The target is a STAS domain-containing protein from Pseudonocardia: MDDRDAKVVALPSLREYPGGTPLELRAVRPVPWLALLLMAGEIDLTNCFEMGSWVESHAADRVVVDLTCVELLAACGARRLAEAQETFRRRGSEMRVVVSGDPLQEQLLRVVGSFDLHGSVASACRER

The starting binder is an antibody Fv with a heavy and a light variable domain: VH: EVQLVESGGGLVQPGGSLRLSCAASGFTLSTYPMSWVRQAPGKGLEWVATIYGKAGRTYYLDSVKGRFTISRDSSKNTLYLQMNSLRAEDTAVYYCAPDPNFQHGYWGQGTLVTVSS VL: DIQMTQSPSSLSASVGDRVTITCKASQNIEFHLAWYQQKPGKAPKTLIYLANNLQTGVPSRFSGSGSGTDFTLTISSLQPEDFATYFCLQTYSHPYTFGQGTKVEIK

Modelled complex:
């Protein structure tokens, strides 16, 4: 593992809103062609734009967005991920999404976008 | 299937109190955002309150803030609206509904609250 | 607060007509707009969520379009069961606000 790619939890520019729940974002690069983007907490109107910009800032042949620790996902967050997926597709990259197992999260993702949904990080990282 | 059933409405005098319940089945209510919406007789719809997140963040219509309290009990899978210091203007059918930003689904059938002397 | 203005307030139409109802937001709400149908004495029913997504079980003659400030609900061929009042709702920011409603009556 390249220590320069190991990511510190990145909340440096998030503003805390009245009643907001922190969102934690972490990026790791297990291998040079793969960016694994880890998220934990709640994604809502207070943070979805900054989350989407953060996702789009990563470059790799494959970007895996891991939502397994995301307890709430608002429609705006799913939309920002759909926009990020389109940006990656235009760059010649692919994006895969690991779902938390919550049926409502999965339903929202399916409504908002055409995501490549996986049940585990292992599944999302398999098959080049 | 997802179902929402409201209860607890009735006739009450001004200044009185009522607690509305919304029993949920077909999903776990504990962390998902839920709202109360009301409709005065012959009038349009008005959003009243929302609760969401693990911390139970709440938002209220200004005219009910300080008088109404939205809450939930995860052991009973039930949403509540405690209404105090009721006024004639609070007369309405009260519905519970999921927050469209997080969940798409059905409204309850409503429970009537009448505030009258 | 975001004000939602529906047009028209009411309309009369015949079975088979194409019906269009508009909803205008006082500021940009992106796609955070839902449409509901309500028949007399009944609870509101979700038709469209997130501007243009059809709720499960809603007939395909219903469609939603628009983004930003201008949104449209369309019924491509009005049926007898479609005579009702229609509401839009913005969920972009608290307080969530409804349009005033559009009553669709049989001619």
């Amino acid at each position: 593992m390249d220590d320069r790619d190991a990511k510190v939890v990145a909340l440096p520019s998030l503003r805390e809103y009245p009643g907001g729940t922190p969102l934690e974002l972490r990026a790791v690069r297990p291998v040079p062609w793969l960016a694994l983007l880890l998220m934990a907490g709640e994604i809502d109107l207070t943070n979805c734009f900054e989350m989407g910009s953060w996702v789009e800032s990563h470059a790799a042949d494959r970007v895996v967005v891991d939502l397994t620790c995301v307890e709430l996902l608002a429609a705006c967050g799913a939309r920002r991920l759909a926009e990020a997926q389109e940006t990656f597709r235009r760059r010649g990259s692919e994006m895969r999404v690991v779902v938390s197992g919550d049926p409502l999260q999965e339903q929202l993702l399916r409504v908002v976008g055409s995501f490549d949904l996986h049940g585990s990080v292992a599944s999302a990282c398999r098959e080049r | 299937e997802v179902q929402l059933v409201e209860s607890g409405g009735g006739l009450v005098q001004p200044g009185g109190s009522l607690r509305l319940s919304c029993a949920a089945s077909g999903f776990t209510l504990s962390t998902y955002p839920m709202s109360w919406v009301r409709q005065a007789p012959g009038k349009g719809l008005e959003w009243v309150a929302t609760i969401y997140g693990k911390a139970g963040r709440t938002y209220y219509l200004d005219s009910v803030k300080g008088r109404f309290t939205i809450s939930r009990d995860s052991s009973k899978n039930t949403l509540y609206l405690q209404m105090n210091s009721l006024r004639a203007e609070d007369t309405a059918v009260y519905y519970c509904a999921p927050d469209p930003n997080f969940q798409h689904g059905y409204w309850g059938q409503g429970t009537l609250v009448t505030v009258s002397s | 607060d975001i004000q939602m203005t529906q047009s028209p307030s009411s309309l009369s139409a015949s079975v088979g007509d194409r019906v269009t109802i508009t909803c205008k937001a006082s500021q940009n709400i992106e796609f955070h707009l839902a449409w509901y149908q309500q028949k007399p004495g009944k609870a509101p029913k979700t038709l469209i969520y997130l501007a243009n997504n059809l709720q499960t079980g809603v007939p395909s003659r219903f469609s939603g379009s628009g983004s930003g400030t201008d949104f449209t609900l369309t019924i491509s061929s009005l049926q007898p069961e479609d005579f009702a009042t229609y509401f839009c709702l913005q969920t972009y920011s608290h307080p969530y606000t409804f349009g005033q409603g559009t009553k669709v009556e049989i001619k």

The site combines target loops around Gly20, Glu42 and Leu72 with helical surfaces bearing Ala75, Arg79, Leu104 and Val111. Antibody residues are labelled heavy or light and numbered sequentially along each chain; unlabelled residues belong to the target. All structures and binding effects here are computed predictions, and none is measured. Each candidate is compared with the baseline, the best design so far.

## Candidate 1: heavy 52 and 53

Heavy p.Tyr52Phe with heavy p.Gly53Asn sharply decreases predicted affinity. In the baseline, heavy Tyr52 has no stable contact and heavy Gly53 grazes Glu42 and Leu72. The candidate yields no reliable pose. A side chain may crowd the space glycine leaves open, although either replacement could be responsible.

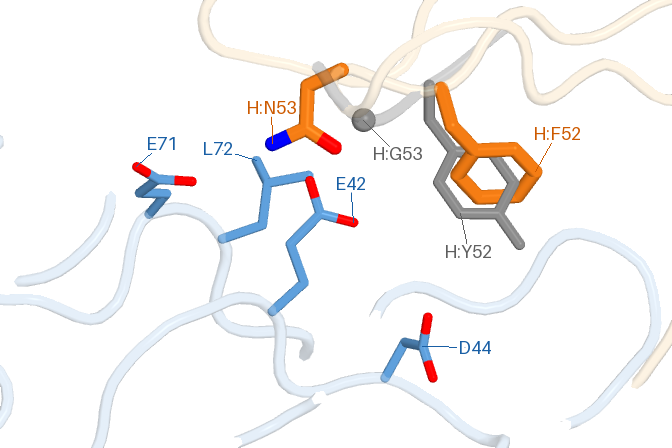
Heavy p.Gly53Asn and p.Tyr52Phe are overlaid on the baseline pose near Glu42 and Leu72, with old side chains gray, new ones orange and target residues blue. Throughout, dashed lines are the polar contacts of just the one model drawn; the discussion ignores those that don't recur across predictions.

## Candidate 2: heavy 32 and 57

Predicted affinity falls steeply with heavy p.Tyr32Met and heavy p.Arg57Trp. Heavy Tyr32 lies against Leu72 and Leu104 and hydrogen-bonds to Asp102, while heavy Arg57 rests on Gly19 and Gly20. Methionine lacks the bonding hydroxyl, and tryptophan is bulky and rigid. Either might explain why no dependable pose emerges.

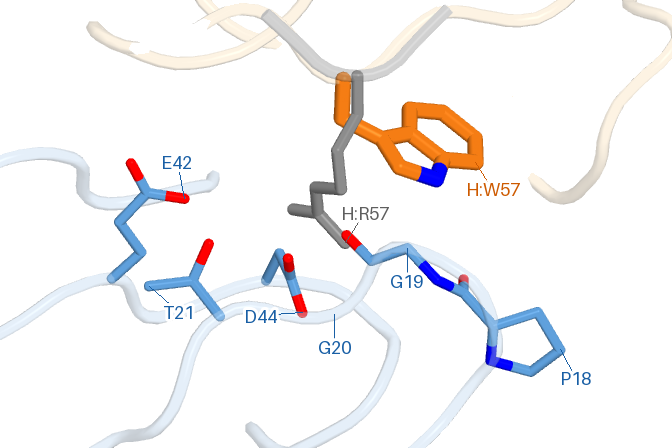
Heavy p.Arg57Trp is overlaid on the baseline pose beside Pro18, Gly19 and Gly20.

## Candidate 3: heavy 32 and light 92

Combining heavy p.Tyr32Gly with light p.Tyr92Asp greatly decreases predicted affinity. Glycine removes both the ring and the hydroxyl of heavy Tyr32. Aspartate puts a charge where light Tyr92 brushes the nonpolar Leu45. Both are plausible costs, but the complex is too uncertain to show new contacts.

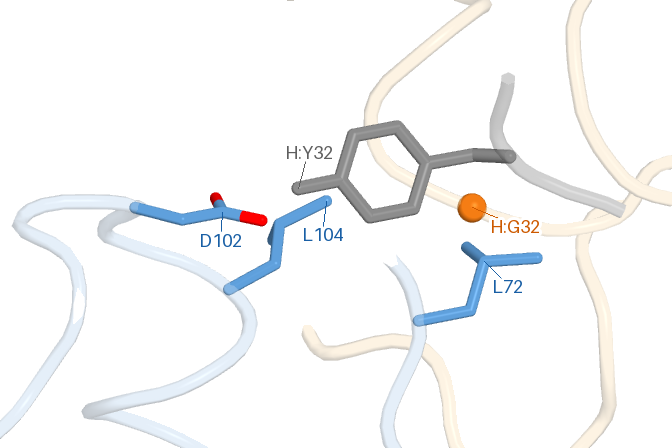
Heavy p.Tyr32Gly is overlaid on the baseline pose with Leu72, Asp102 and Leu104.

## Candidate 4: heavy 101

On its own, heavy p.Asn101His causes a large decrease in predicted affinity. Heavy Asn101, in CDR-H3, forms a backbone-to-backbone hydrogen bond with Ala75, and the candidate has no credible pose. Histidine has the same backbone atoms, so its side chain presumably disturbs the loop's shape or close approach.

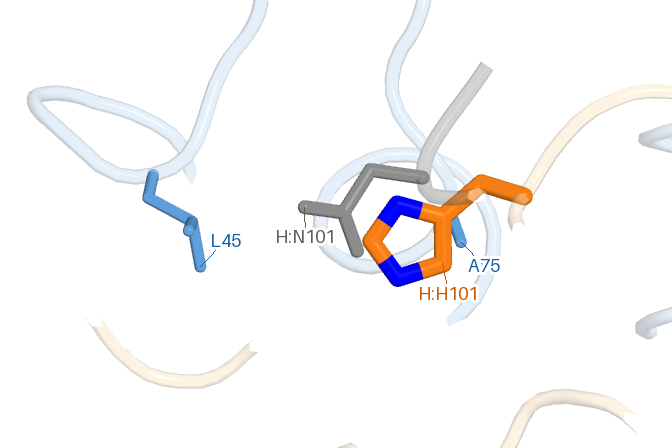
Heavy p.Asn101His is overlaid on the baseline pose near Leu45 and Ala75.

## Candidate 5: heavy 32 and light 49

With heavy p.Tyr32Trp and light p.Tyr49His, predicted affinity drops markedly, and no convincing pose forms. Tryptophan cannot place a hydrogen-bond donor exactly where heavy Tyr32 meets Asp102. Histidine offers a smaller, polar ring where light Tyr49 leans on Val111. Their effects cannot be separated.

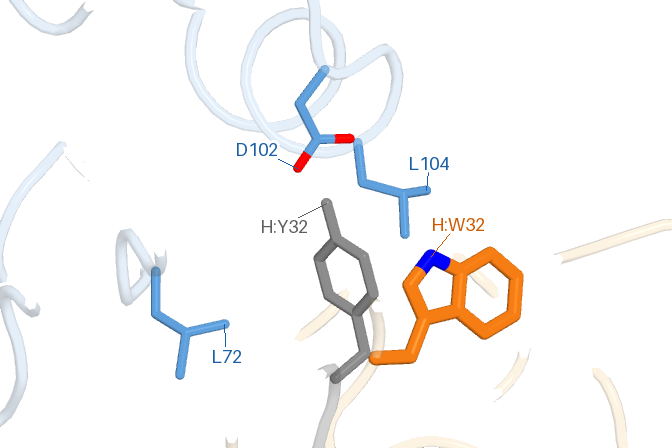
Heavy p.Tyr32Trp is overlaid on the baseline pose among Leu72, Asp102 and Leu104.

## Candidate 6: light 49

The framework replacement light p.Tyr49Phe increases predicted affinity. The tyrosine packs only against Val111, whereas phenylalanine reaches Ala75, Leu108, Val111 and Val112. Removing the hydroxyl probably lets the ring settle into this nonpolar patch.

The pose shifts as well. Heavy Phe27 meets Leu104, light Leu50 gains Cys76 and a backbone hydrogen bond to Arg79, and light Asn53 leaves Val111. This candidate becomes the baseline.

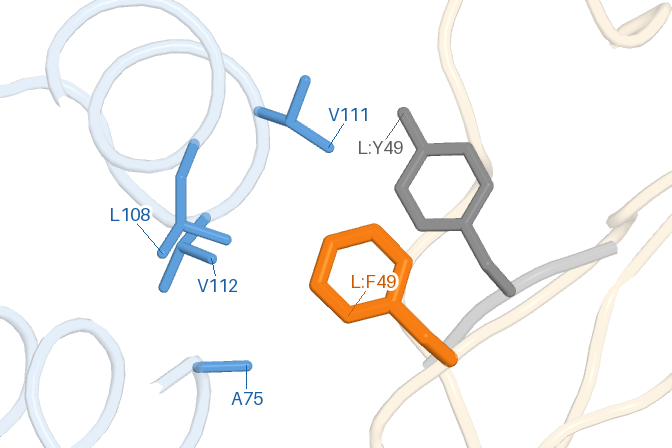
Light p.Tyr49Phe is shown with Ala75, Leu108, Val111 and Val112.

## Candidate 7: heavy 31

Heavy p.Thr31Leu strongly decreases predicted affinity. The threonine skims Glu71 and Leu72, and the leucine skims only Leu72. This small local difference explains little. However, the pose moves, parting heavy Phe102 from Leu73 and light Leu50 from Cys76, so the cost may be indirect.

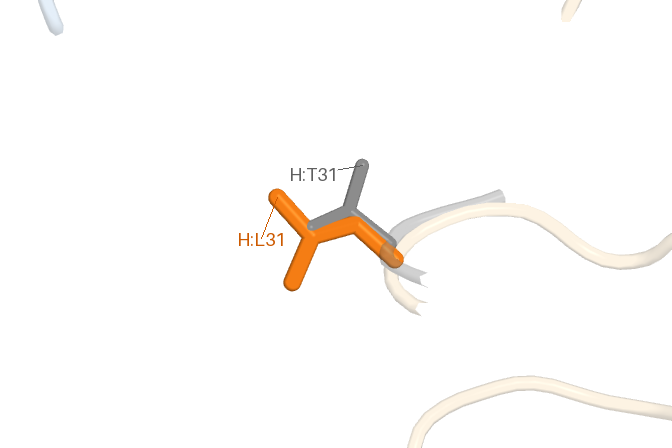
Heavy p.Thr31Leu is shown with no target residue close enough to be drawn.

## Candidate 8: heavy 102

Predicted affinity decreases with heavy p.Phe102Tyr. The new ring keeps Leu72, Leu73 and Ala74 but loses Asp44, and light Leu50 separates from Cys76. The added hydroxyl seems to fit poorly in this closely packed spot.

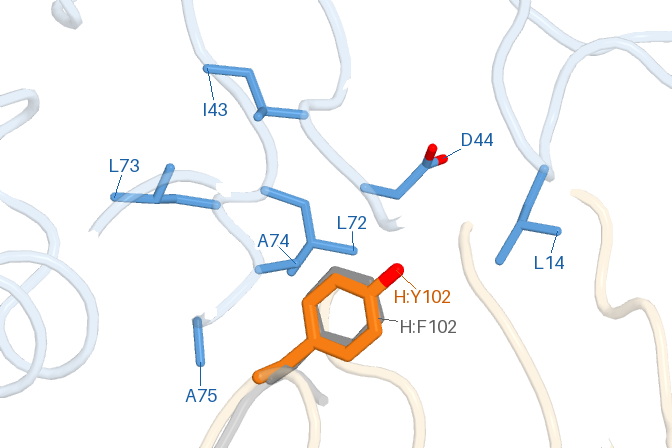
Heavy p.Phe102Tyr is shown with Asp44, Leu72, Leu73 and Ala74.

## Candidate 9: heavy 59 and light 96

Together, heavy p.Tyr59Ala and light p.Tyr96Ser decrease predicted affinity. Heavy Tyr59 packs against Tyr17 and Pro18, contacts that alanine does not maintain, and new packing between heavy Lys54 and Glu71 does not compensate. Neither residue at light 96 holds a stable target contact. The lost packing is the likelier cause, though an indirect effect of light 96 remains possible.

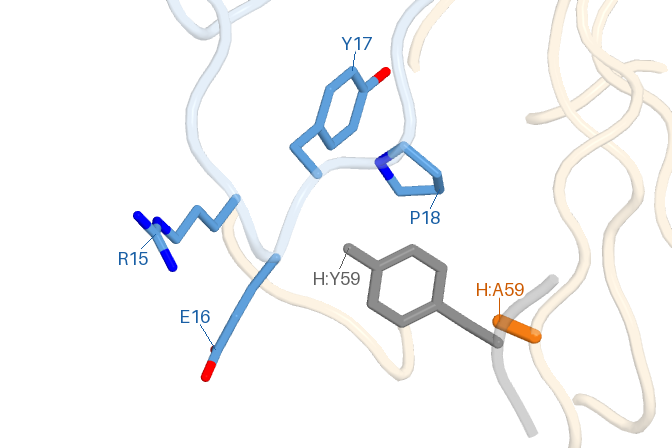
Heavy p.Tyr59Ala is shown beside the target segment from Arg15 to Pro18.

## Candidate 10: light 49 and 96

A steep decrease in predicted affinity follows light p.Phe49Gly with light p.Tyr96Arg, and the pose becomes unreliable. Glycine removes the ring covering Ala75, Leu108, Val111 and Val112, a likely penalty. Arginine may add to it by introducing charge at a position with no lasting target contact.

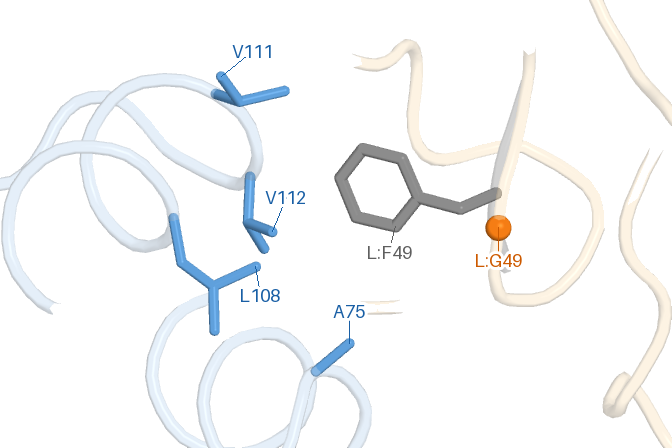
Light p.Phe49Gly is overlaid on the baseline pose with Ala75, Leu108, Val111 and Val112.

## Candidate 11: light 31 and 93

Light p.Phe31Asn with light p.Ser93Leu decreases predicted affinity substantially. Light Phe31 covers Cys76, Arg79 and Arg80, while light Ser93 only grazes Glu16. The candidate has no trustworthy pose. Asparagine may offer too little packing surface, or leucine may sit badly near the glutamate.

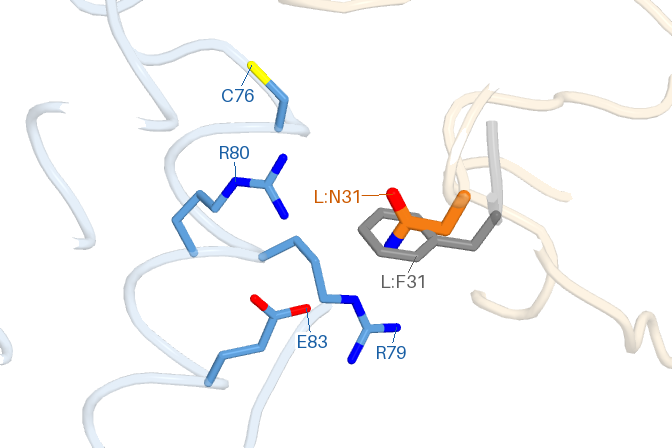
Light p.Phe31Asn is shown near Cys76, Arg79 and Arg80.

## Candidate 12: heavy 52 and 101

Predicted affinity is far lower with heavy p.Tyr52Glu and heavy p.Asn101Asp, and no secure pose results. In the baseline, heavy Tyr52 brushes Pro18 and heavy Asn101 bonds to the Ala75 backbone. Both replacements add negative charge facing a site that includes Glu42 and Asp44, so repulsion is a reasonable suspicion.

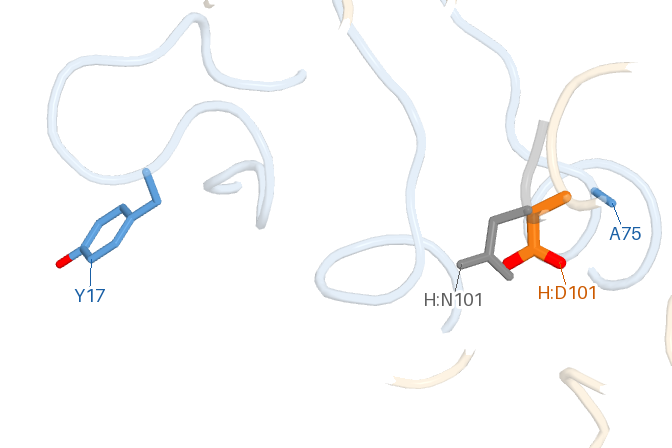
Heavy p.Asn101Asp is shown with Tyr17 and Ala75.

## Candidate 13: heavy 57 and light 54

Pairing heavy p.Arg57Pro with light p.Leu54Thr increases predicted affinity. Heavy Arg57 lies on Pro18 and Gly19, whereas proline meets Tyr17 and may also stiffen CDR-H2. Light 54 only skims Val111, before and after. Elsewhere, heavy Tyr106 gains Leu104 and light Phe31 loses Arg79. The contacts point toward the proline without isolating its effect, and both replacements enter the baseline.

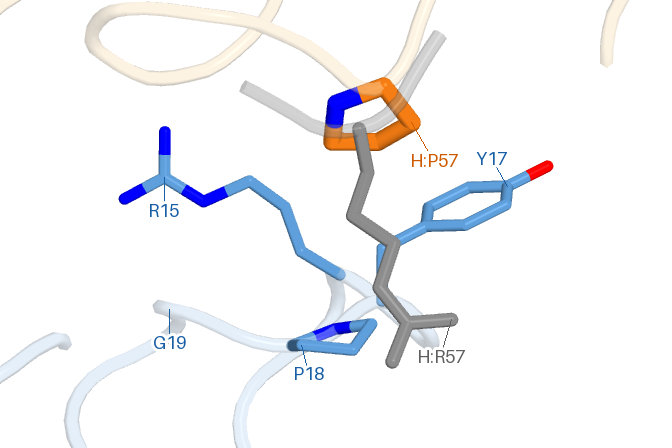
Heavy p.Arg57Pro is shown with Arg15, Tyr17, Pro18 and Gly19.

## Candidate 14: heavy 52 and light 31

Heavy p.Tyr52Lys with light p.Phe31Ile increases predicted affinity. Heavy Tyr52 just brushes Arg15, but lysine forms a salt bridge with Glu42. At light 31, packing moves from Cys76 to Arg79, and heavy Asp99 gains a hydrogen bond to Tyr17.

Charge complementarity is an appealing explanation, consistent with the loss when glutamate occupies heavy 52, but neither replacement is tested alone. Both are carried forward.

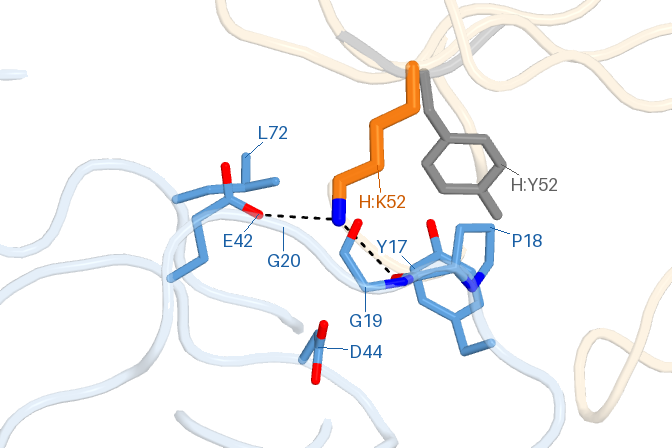
Heavy p.Tyr52Lys is shown with Tyr17, Glu42, Asp44 and Leu72.

## Candidate 15: light 56

Light p.Thr56Leu decreases predicted affinity. Both side chains make only glancing contact with Val111, so the extra hydrocarbon gains no packing. Heavy Phe102 loses Tyr17, but the local contacts do not explain why.

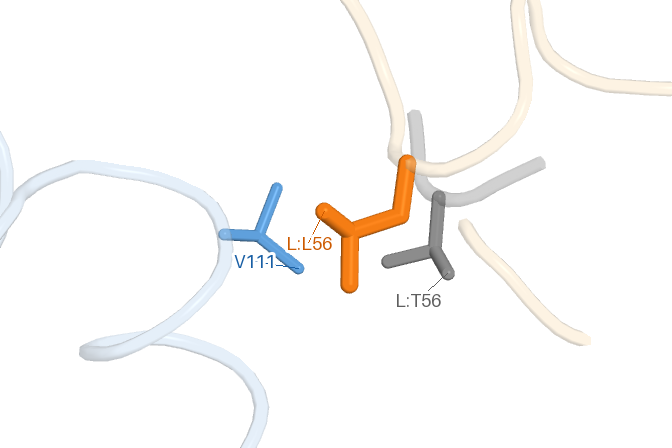
Light p.Thr56Leu is shown beside Val111.

## Candidate 16: light 31 and 32

Predicted affinity is essentially unchanged by light p.Ile31Ser with light p.His32Val. Serine loosens the packing on Arg79, and valine keeps Leu45 but gives up Cys76. Heavy Lys52 loses its salt bridge, heavy Asp99 its bond to Tyr17, and heavy Asn101 its contact with Leu45, while light Phe49 gains Leu108. The tie suggests that none of the lost contacts is indispensable. The baseline stays.

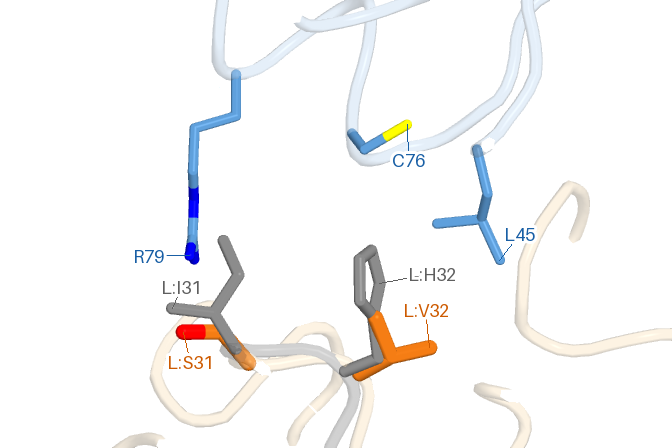
Light p.His32Val and p.Ile31Ser are shown with Leu45, Cys76 and Arg79.

## The resulting design

The best design overall is candidate 14: VH: EVQLVESGGGLVQPGGSLRLSCAASGFTLSTYPMSWVRQAPGKGLEWVATIKGKAGPTYYLDSVKGRFTISRDSSKNTLYLQMNSLRAEDTAVYYCAPDPNFQHGYWGQGTLVTVSS VL: DIQMTQSPSSLSASVGDRVTITCKASQNIEIHLAWYQQKPGKAPKTLIFLANNTQTGVPSRFSGSGSGTDFTLTISSLQPEDFATYFCLQTYSHPYTFGQGTKVEIK

It carries heavy p.Tyr52Lys and p.Arg57Pro, and light p.Phe31Ile, p.Tyr49Phe and p.Leu54Thr. Its predicted affinity is far above that of the starting design, although the modelled interface is only moderately certain.

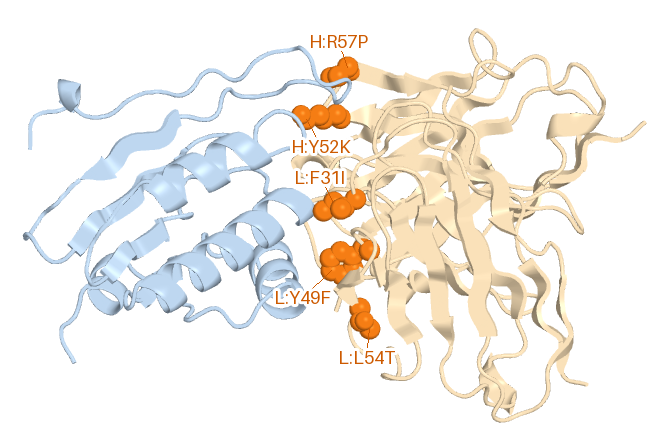
The whole final complex shows the target in pale blue, the binder in pale orange and side chains that differ from the start as orange spheres.

## What the target favors

The predictions favor phenylalanine over tyrosine at two positions, each tested alone: light 49, on the patch formed by Ala75, Val111 and Val112, and heavy 102, against Leu72 to Ala74. They also favor keeping heavy Asn101, whose backbone bonds to Ala75. Heavy Tyr32 suits the mixed surface of Leu72, Leu104 and Asp102, though its replacements all come in pairs.

Paired replacements also support lysine at heavy 52 opposite Glu42, proline at heavy 57 beside Tyr17 and Pro18, and retention of heavy Tyr59. Light 31 appears more tolerant, accepting isoleucine or, alongside light Val32, serine.

The predictions argue against adding negative charge near the acidic target loop, stripping rings from packed positions, and substituting leucine at the lightly contacting heavy 31 and light 56.